The target is a Rieske domain-containing protein from Silvanigrellales, or possibly a single domain of it.

Target sequence: MALYKVCLLNELSSEKAIKFHVDGLDILFVKSLQSKQVYAFDNNCNHADKPLEKGKWNSETSEITCPFHKAVFCIAEGGAVKAPPACVPLTVYETEIRTEADGSFVYVNL

Its site combines loops and strands, offering acidic side chains (Asp23, Asp42, Asp49), polar ones (Asn44, Asn46, Thr91, Tyr93) and nonpolar surface (Leu25, Cys87, Val88, Pro89, Leu110). The binder is a 67-residue minibinder that meets this site with its second and third helices and the loop before helix 2.

Starting binder: SELERLVREAREIVAQQPGSPLVARMERQIEDYQEALRTGDEEGLRRVLYKLRRLIEQNDYWQRQQQ

Predicted structure:
């Protein structure tokens, strides 16, 4: 597994997930208000392999809803399925925030 | 290599576990692997590697839920 520098922390939102391309993968990033960490998860819904980037983020429950078939995943619970049609967890990634001379940066562990 | 091992494992899952919800996604990755090899797409090979790692983990999760 390897750690990749993604973006400045202030480029991320707590209200919507933002896509970055990291070493061949499209990954969604969102700030959590409850845990003060950055969530990172696959941009592909487990049901139909459709992009999640237009999905609804619920900041209160840390859930992403697929815009195509409405599968729901709780990112705070390791991508746990909360609503069909998905039946296996969404892939989530560990992140780190590092304060450097020119700002606080987000890193993802792949 | 790890990628070759994971592709072999995915082929075995597809053949031996037809009820797994991950089979269709594994089949797509096996196809992407062959295309990436044919075209020399190194980024595509890394993408397949990452995705197969996760699919095999998800399949293991699903199997444990069946017990």
């Amino acid at each position: 597994m390897a750690l990749y520098k993604v973006c400045l922390l202030n480029e991320l939102s707590s209200e919507k997930a933002i896509k970055f391309h990291v070493d061949g993968l499209d990954i969604l990033f969102v700030k959590s208000l409850q845990s003060k960490q950055v969530y990172a998860f696959d941009n592909n819904c487990n049901h139909a392999d459709k992009p999640l980037e237009k999905g609804k983020w619920n900041s209160e429950t840390s859930e992403i809803t697929c815009p195509f078939h409405k599968a729901v995943f709780c990112i705070a619970e390791g991508g746990a399925v909360k609503a069909p049609p998905a039946c296996v967890p969404l892939t989530v990634y560990e992140t780190e925030i590092r304060t450097e001379a020119d700002g606080s940066f987000v890193y993802v562990n792949l | 290599s790890e990628l070759e091992r994971l592709v072999r494992e995915a082929r075995e899952i597809v053949a031996q576990q037809p009820g797994s919800p991950l089979v269709a996604r594994m089949e797509r990755q096996i196809e992407d692997y062959q295309e990436a090899l044919r075209t020399g797409d190194e980024e595509g090979l890394r993408r397949v590697l990452y995705k197969l790692r996760r699919l095999i983990e998800q399949n293991d999760y699903w199997q444990r839920q069946q017990q």

All structures and outcomes here are computed by a predictive model rather than measured, so real binding may differ. Each mutant is made from and compared with the template, the best design so far, and its swaps carry forward only if it becomes the new template.

What happens when the binder takes R25Q in helix 2 and Y50R in helix 3?

Result: Computed binding goes down. In the template, Arg25 hydrogen-bonds to target Asn46 and forms a salt bridge with Asp49, while binder Tyr50 hydrogen-bonds to target Tyr4 and Asp23 and rests against Leu25 and Leu110. The mutant cannot be placed reliably, and the effects of the two swaps cannot be separated.

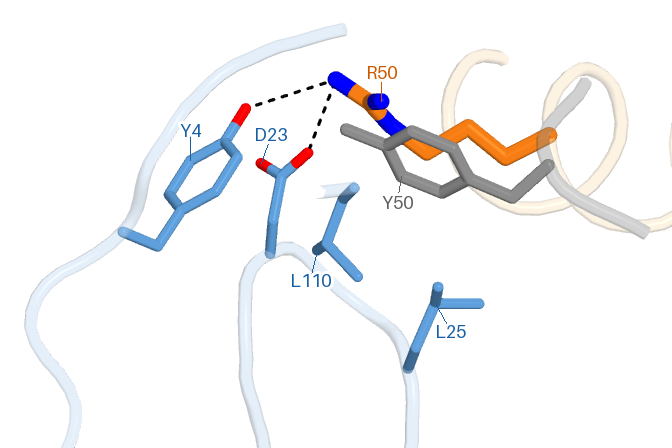
Y50R beside target Tyr4, Asp23, Leu25 and Leu110, with the old side chain gray, the new one orange and target residues blue. Dashes in these pictures mark polar contacts in a single prediction; a bond that most other predictions lack is treated as absent in the text.

What does G19R do in the loop before the binder's helix 2?

Result: The modelled interaction gets weaker. Gly19 has no lasting contact with the target, and the mutant's placement is uncertain, so contacts offer no explanation. The loop may need the backbone freedom of glycine.

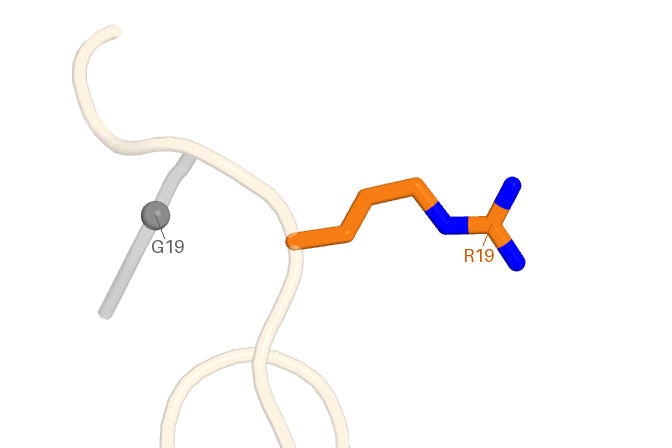
G19R, with the mutant laid onto the template's pose and no target residue near enough to draw.

How does the binder fare with R25D and Y50F?

Result: The pair is computed to be unfavorable, and no dependable complex emerges. Aspartate would put a negative charge near target Asp49, while phenylalanine lacks the hydroxyl that binder Tyr50 offers to target Tyr4 and Asp23. Either change could contribute.

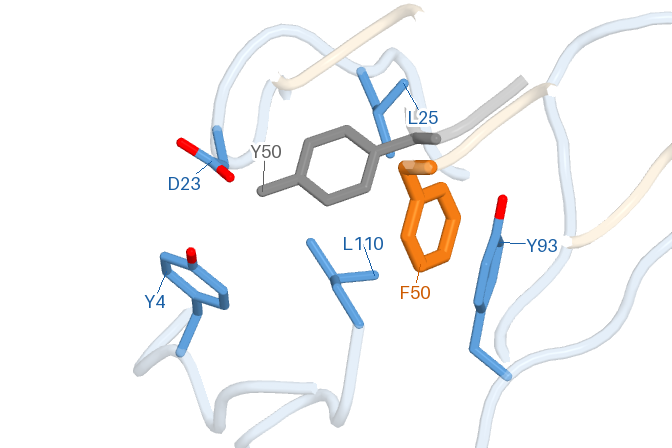
Y50F among target Tyr4, Asp23, Leu25, Tyr93 and Leu110.

What follows from E43Q and Q58M, toward opposite ends of helix 3?

Result: Computed binding falls. The template's Glu43 hydrogen-bonds to target His21, and its Gln58 to target Thr91 and the Pro89 backbone. Methionine cannot replace an amide's hydrogen bonds, which may matter, but the mutant has no trustworthy pose to confirm this.

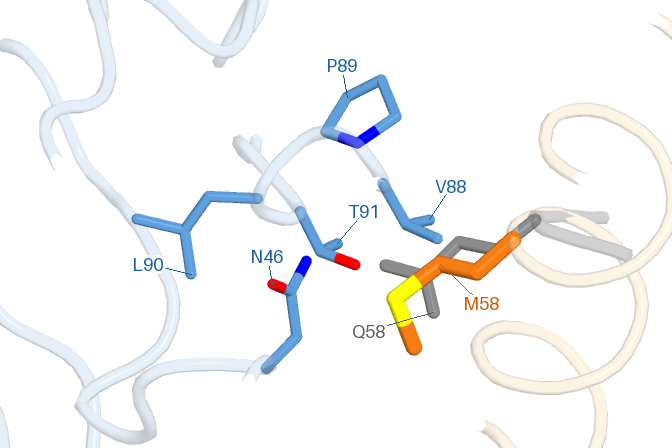
Q58M near target Asn46, Val88, Pro89 and Thr91.

What if Y50V and R54Y are made together, one turn apart on helix 3?

Result: The modelled interaction weakens. Valine lacks the reach and hydroxyl of binder Tyr50, and tyrosine puts a rigid ring where binder Arg54 leans on target Thr91. With the docking uncertain, both are only possible causes.

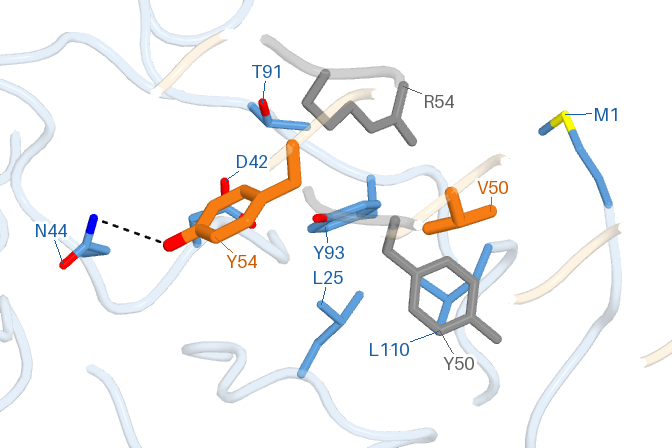
Y50V and R54Y with target residues including Leu25, Asp42, Thr91, Tyr93 and Leu110.

What does R54N do alone in helix 3?

Result: Computed binding goes up sharply, and this mutant becomes the template. Binder Asn54 keeps the packing on target Thr91 and adds a hydrogen bond to Tyr93. A short, neutral amide appears to fit this polar spot better than a long, charged arginine.

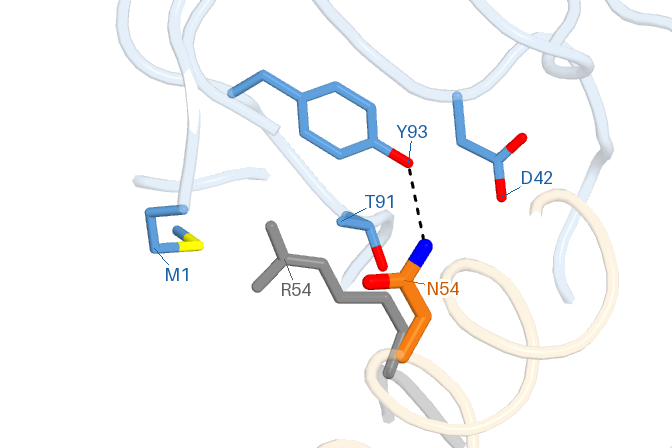
R54N beside target Met1, Asp42, Thr91 and Tyr93.

How does the template respond to Q16R in helix 1 together with N54R?

Result: The modelled interaction gets much weaker. Binder position 16 makes no steady contact before or after. Arg54 still touches target Thr91, but the bond to Tyr93 is gone, as is the one from binder Gln58 to target Asn46. Since the previous mutant isolates position 54, the reversal is the likely main cause.

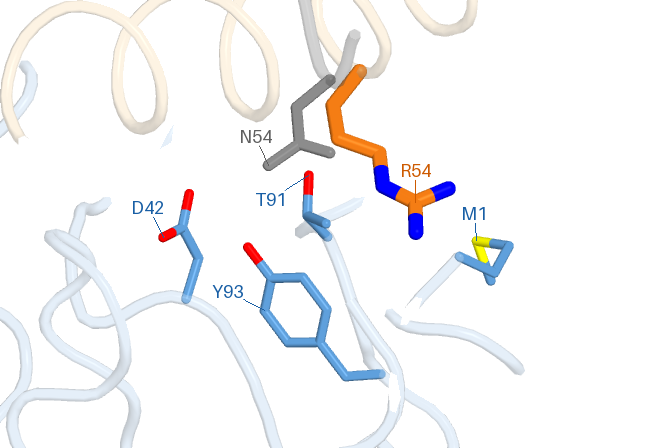
N54R beside target Met1, Asp42, Thr91 and Tyr93.

What comes of placing aromatic rings on helix 3 with N54W and Q58Y?

Result: These swaps are computed to be highly unfavorable. They remove the amides that link binder Asn54 to target Tyr93 and binder Gln58 to target Asn46 and Thr91. The rings may be too bulky here, although no reliable structure is available to show it.

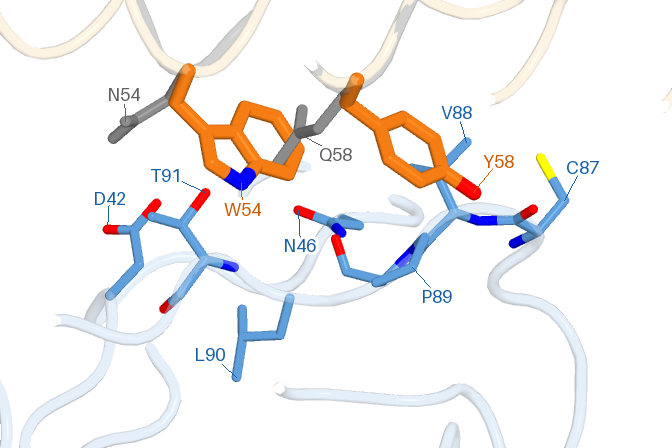
N54W and Q58Y laid onto the template's pose, near target Asp42, Asn46, Val88, Pro89 and Thr91.

What is the effect of combining R25K with Q58I?

Result: Computed binding drops steeply, and the binder finds no convincing position. Lysine keeps the charge facing target Asp49 but lacks arginine's broad hydrogen-bonding head. Isoleucine's side chain cannot hydrogen-bond to target Asn46 or Thr91. Either loss could be responsible.

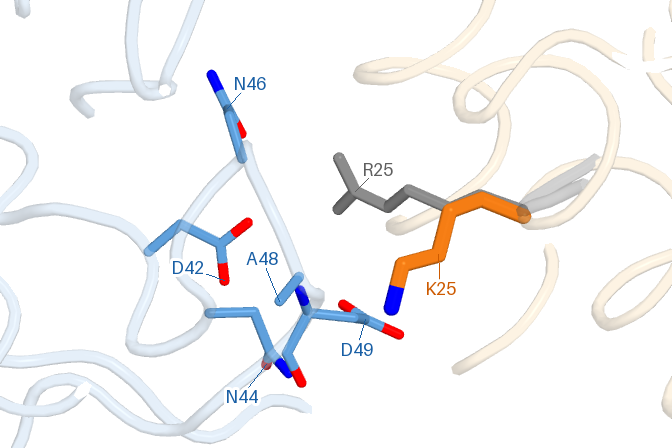
R25K laid onto the template's pose, near target Asp42, Asn44, Asn46 and Asp49.

What happens when R46K exchanges one positive side chain for another in helix 3?

Result: The modelled interaction becomes far weaker. Like arginine, binder Lys46 packs against target Asp23 and forms a salt bridge with it, so the local contacts do not explain the drop. The cost may lie nearby: binder Arg47 leaves target Gly24, and binder Tyr50 loses its bond to target Tyr4.

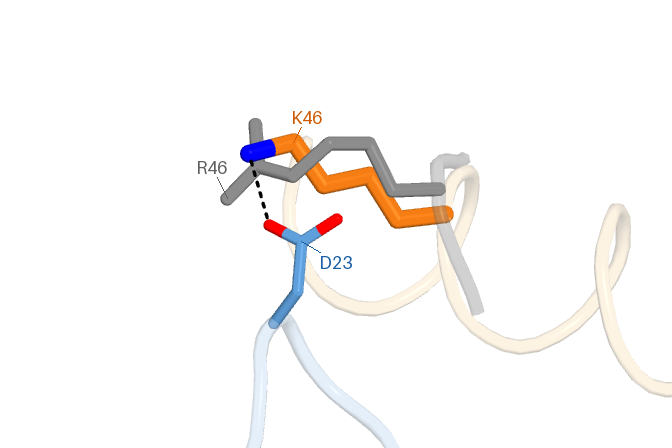
R46K next to target Asp23.

How does Y61V, late in helix 3, affect the design?

Result: Computed binding goes down a long way. The ring of binder Tyr61 lies against target Val88 and Pro89, whereas valine only grazes Pro89 and is probably too short to cover this nonpolar patch. The salt bridge from binder Arg25 to target Asp49 also disappears.

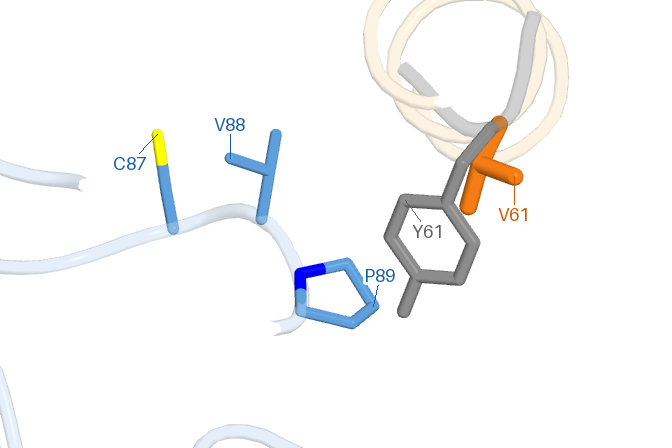
Y61V beside target Cys87, Val88 and Pro89.

What does R25P do to the binder?

Result: This swap is computed to be strongly unfavorable. Arginine's bonds to target Asn46 and Asp49 give way to a faint touch on Asn46. Proline may also distort helix 2 and shift the binder, which would fit the loss of the more distant bond between binder Asn54 and target Tyr93.

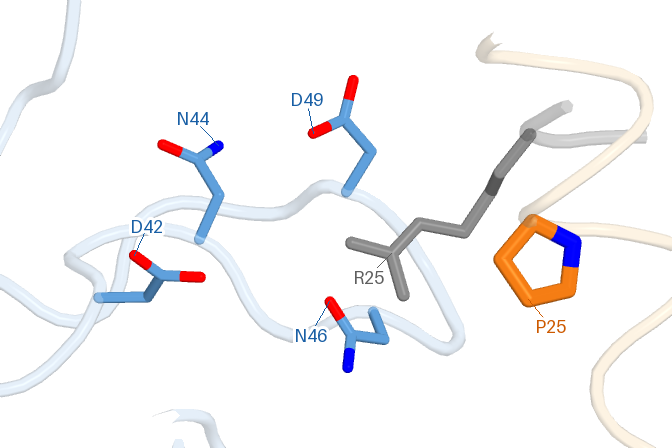
R25P facing target Asp42, Asn44, Asn46 and Asp49.

What about P21L, in the loop before helix 2?

Result: The modelled interaction weakens greatly. Binder Pro21 sits against target Cys87, and with leucine there the complex can no longer be predicted with confidence. Both side chains are nonpolar, so proline's compact shape or its restraint on the loop may be what counts.

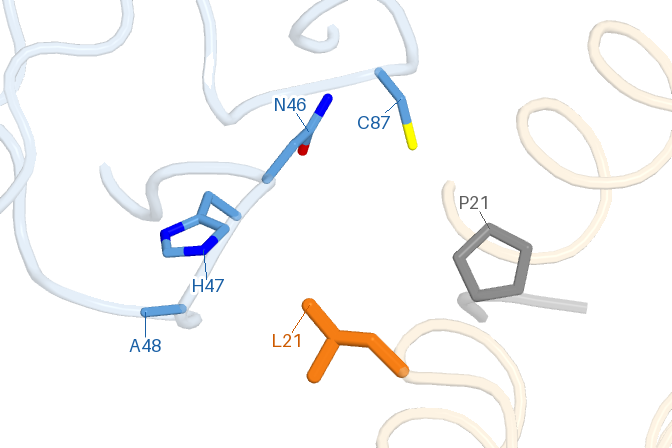
P21L laid onto the template's pose, near target Asn46, His47, Ala48 and Cys87.

What happens when helix 3 takes both R47G and Y50H?

Result: Computed binding goes up, and both swaps join R54N in the template. Binder Gly47 only skims the target where arginine packed on Gly24. Binder His50 gives up tyrosine's bond to target Tyr4 but still hydrogen-bonds to Asp23 and covers Leu25 and Leu110. A small polar ring seems to suit this mixed surface, but the contacts do not explain the gain or show which swap brings it.

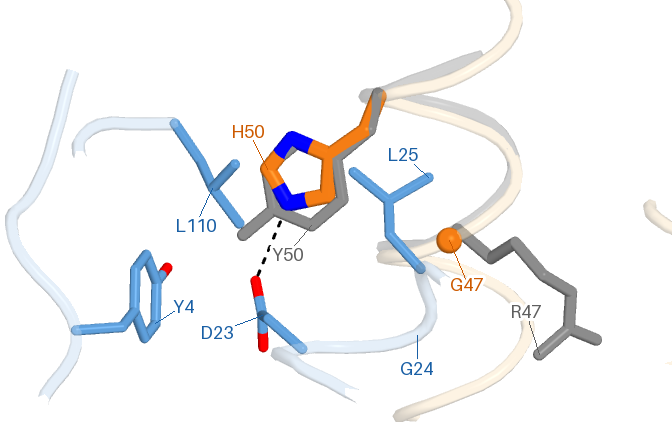
R47G and Y50H with target Tyr4, Asp23, Gly24, Leu25 and Leu110.

How do H50V and Y61V act together?

Result: The modelled interaction gets far weaker. Binder Val50 keeps contact with target Leu25 but loses Asp23 and Leu110, and binder Val61 no longer holds target Val88 or Pro89. Y61V was already costly alone in an earlier template, so the share due to H50V is unclear.

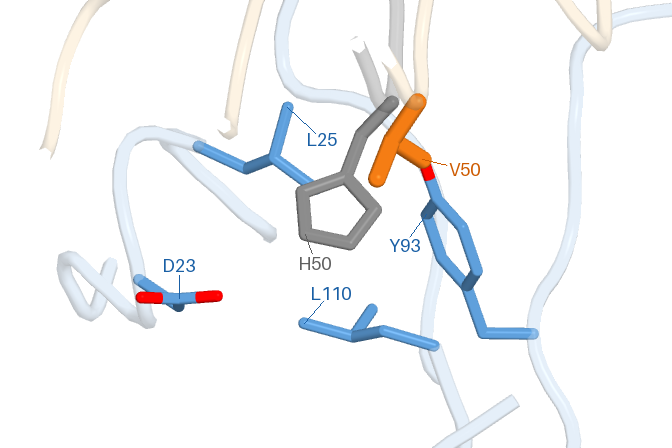
H50V among target Asp23, Leu25, Tyr93 and Leu110.

What is the outcome of R25N with N54Q?

Result: Computed binding declines. In this template, Arg25 forms salt bridges with target Asp42 and Asp49 and hydrogen-bonds to Asn46, whereas asparagine engages only Asp49. Binder Gln54 preserves the contacts with target Thr91 and Tyr93. That points toward position 25, although the longer side chain at 54 could also contribute.

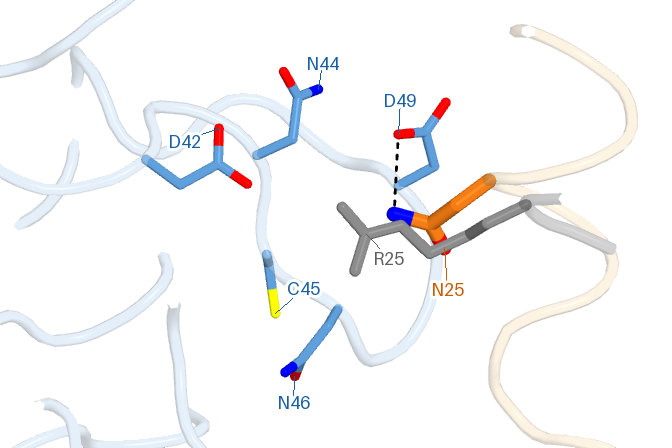
R25N facing target Asp42, Asn44, Asn46 and Asp49.

What do R28K in helix 2 and K51V in helix 3 bring?

Result: The combination is computed to be unfavorable. Binder Lys28 hardly reaches target Asp49, with which arginine formed a salt bridge, and binder Val51 only brushes target Leu25, against which lysine packed. Length may matter at both positions.

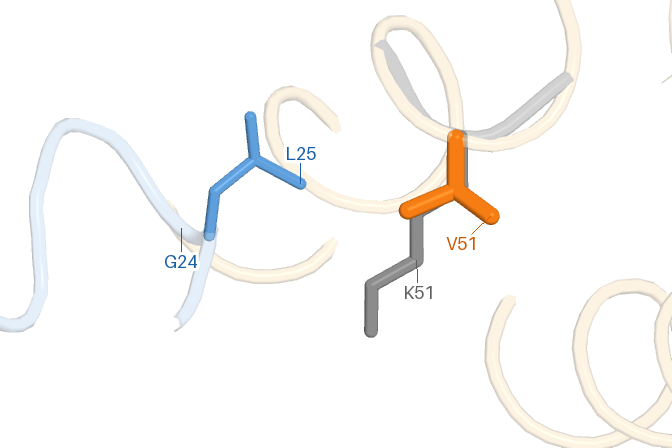
K51V next to target Gly24 and Leu25.

What happens when R25Q is paired with Q29R, one turn along helix 2?

Result: The modelled interaction gets stronger, making this mutant the template. Binder Gln25 gives up arginine's salt bridges but hydrogen-bonds to target Asn44 and the Asn46 backbone. Binder position 29, previously without a steady partner, now forms a salt bridge with target Asp49. R25Q fared differently alongside Y50R, so its value may depend on a neighbor taking over the charge, though neither swap is tested alone.

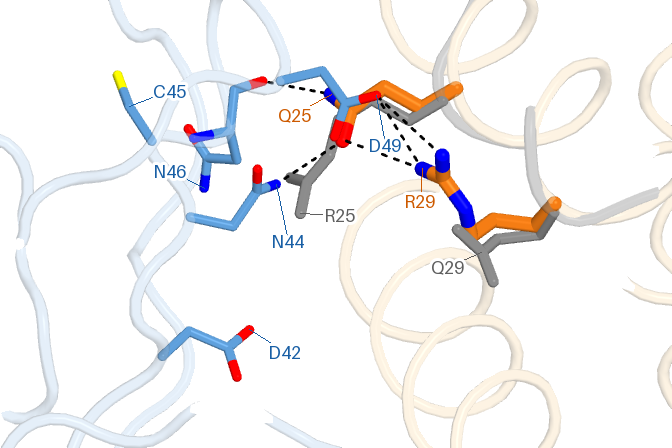
R25Q and Q29R facing target Asp42, Asn44, Asn46 and Asp49.

What does H50N do in helix 3?

Result: Computed binding falls sharply. Binder Asn50 hydrogen-bonds to the side chain and backbone of target Asp23 and still touches Leu25, but it lacks histidine's contact with Leu110. Hydrogen bonding apparently cannot make up for the ring's packing.

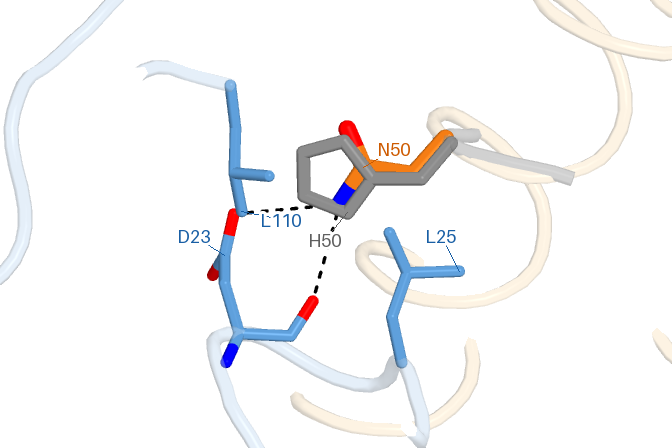
H50N beside target Asp23, Leu25 and Leu110.

The best design overall carries R25Q, Q29R, R47G, Y50H and R54N. Its computed binding is far above that of the starting binder, and its interface is predicted with confidence.

Final binder: SELERLVREAREIVAQQPGSPLVAQMERRIEDYQEALRTGDEEGLRGVLHKLRNLIEQNDYWQRQQQ

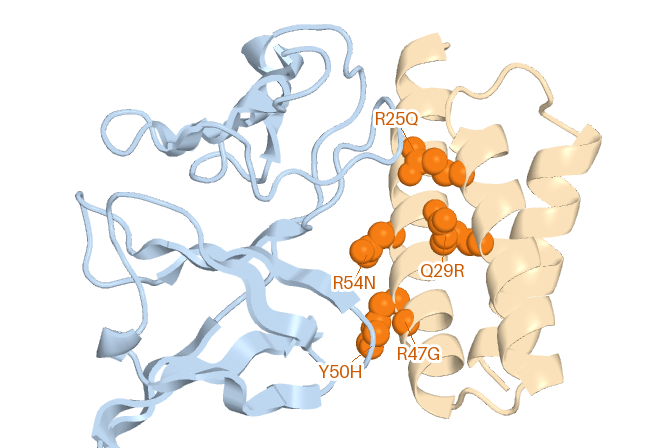
The final complex, with the target pale blue, the binder pale orange and side chains that differ from the start shown as orange spheres.

Along the binder's helix 3, the predictions favor a short amide at position 54, the clearest single gain: Asn54 ends up packed on target Thr91 and hydrogen-bonded to Asp42 and Tyr93. They also favor a polar ring at binder position 50, bonding to target Asp23 while covering Leu25 and Leu110, and tyrosine at 61, lying over target Val88 and Pro89. Arginine is preferred to lysine at binder position 46, opposite target Asp23. Binder Lys51 on target Leu25 and binder Gln58 on target Thr91 look worth keeping, although they are changed only alongside other swaps.

On helix 2, the predictions favor arginine within reach of target Asp49, best supplied here by binder Arg28 and Arg29, with Gln25 hydrogen-bonding to the same target loop. They argue against replacing the binder's Gly19 or Pro21, putting proline at 25, crowding 54 and 58 with aromatic rings, or trading the rings at 50 and 61 for small side chains.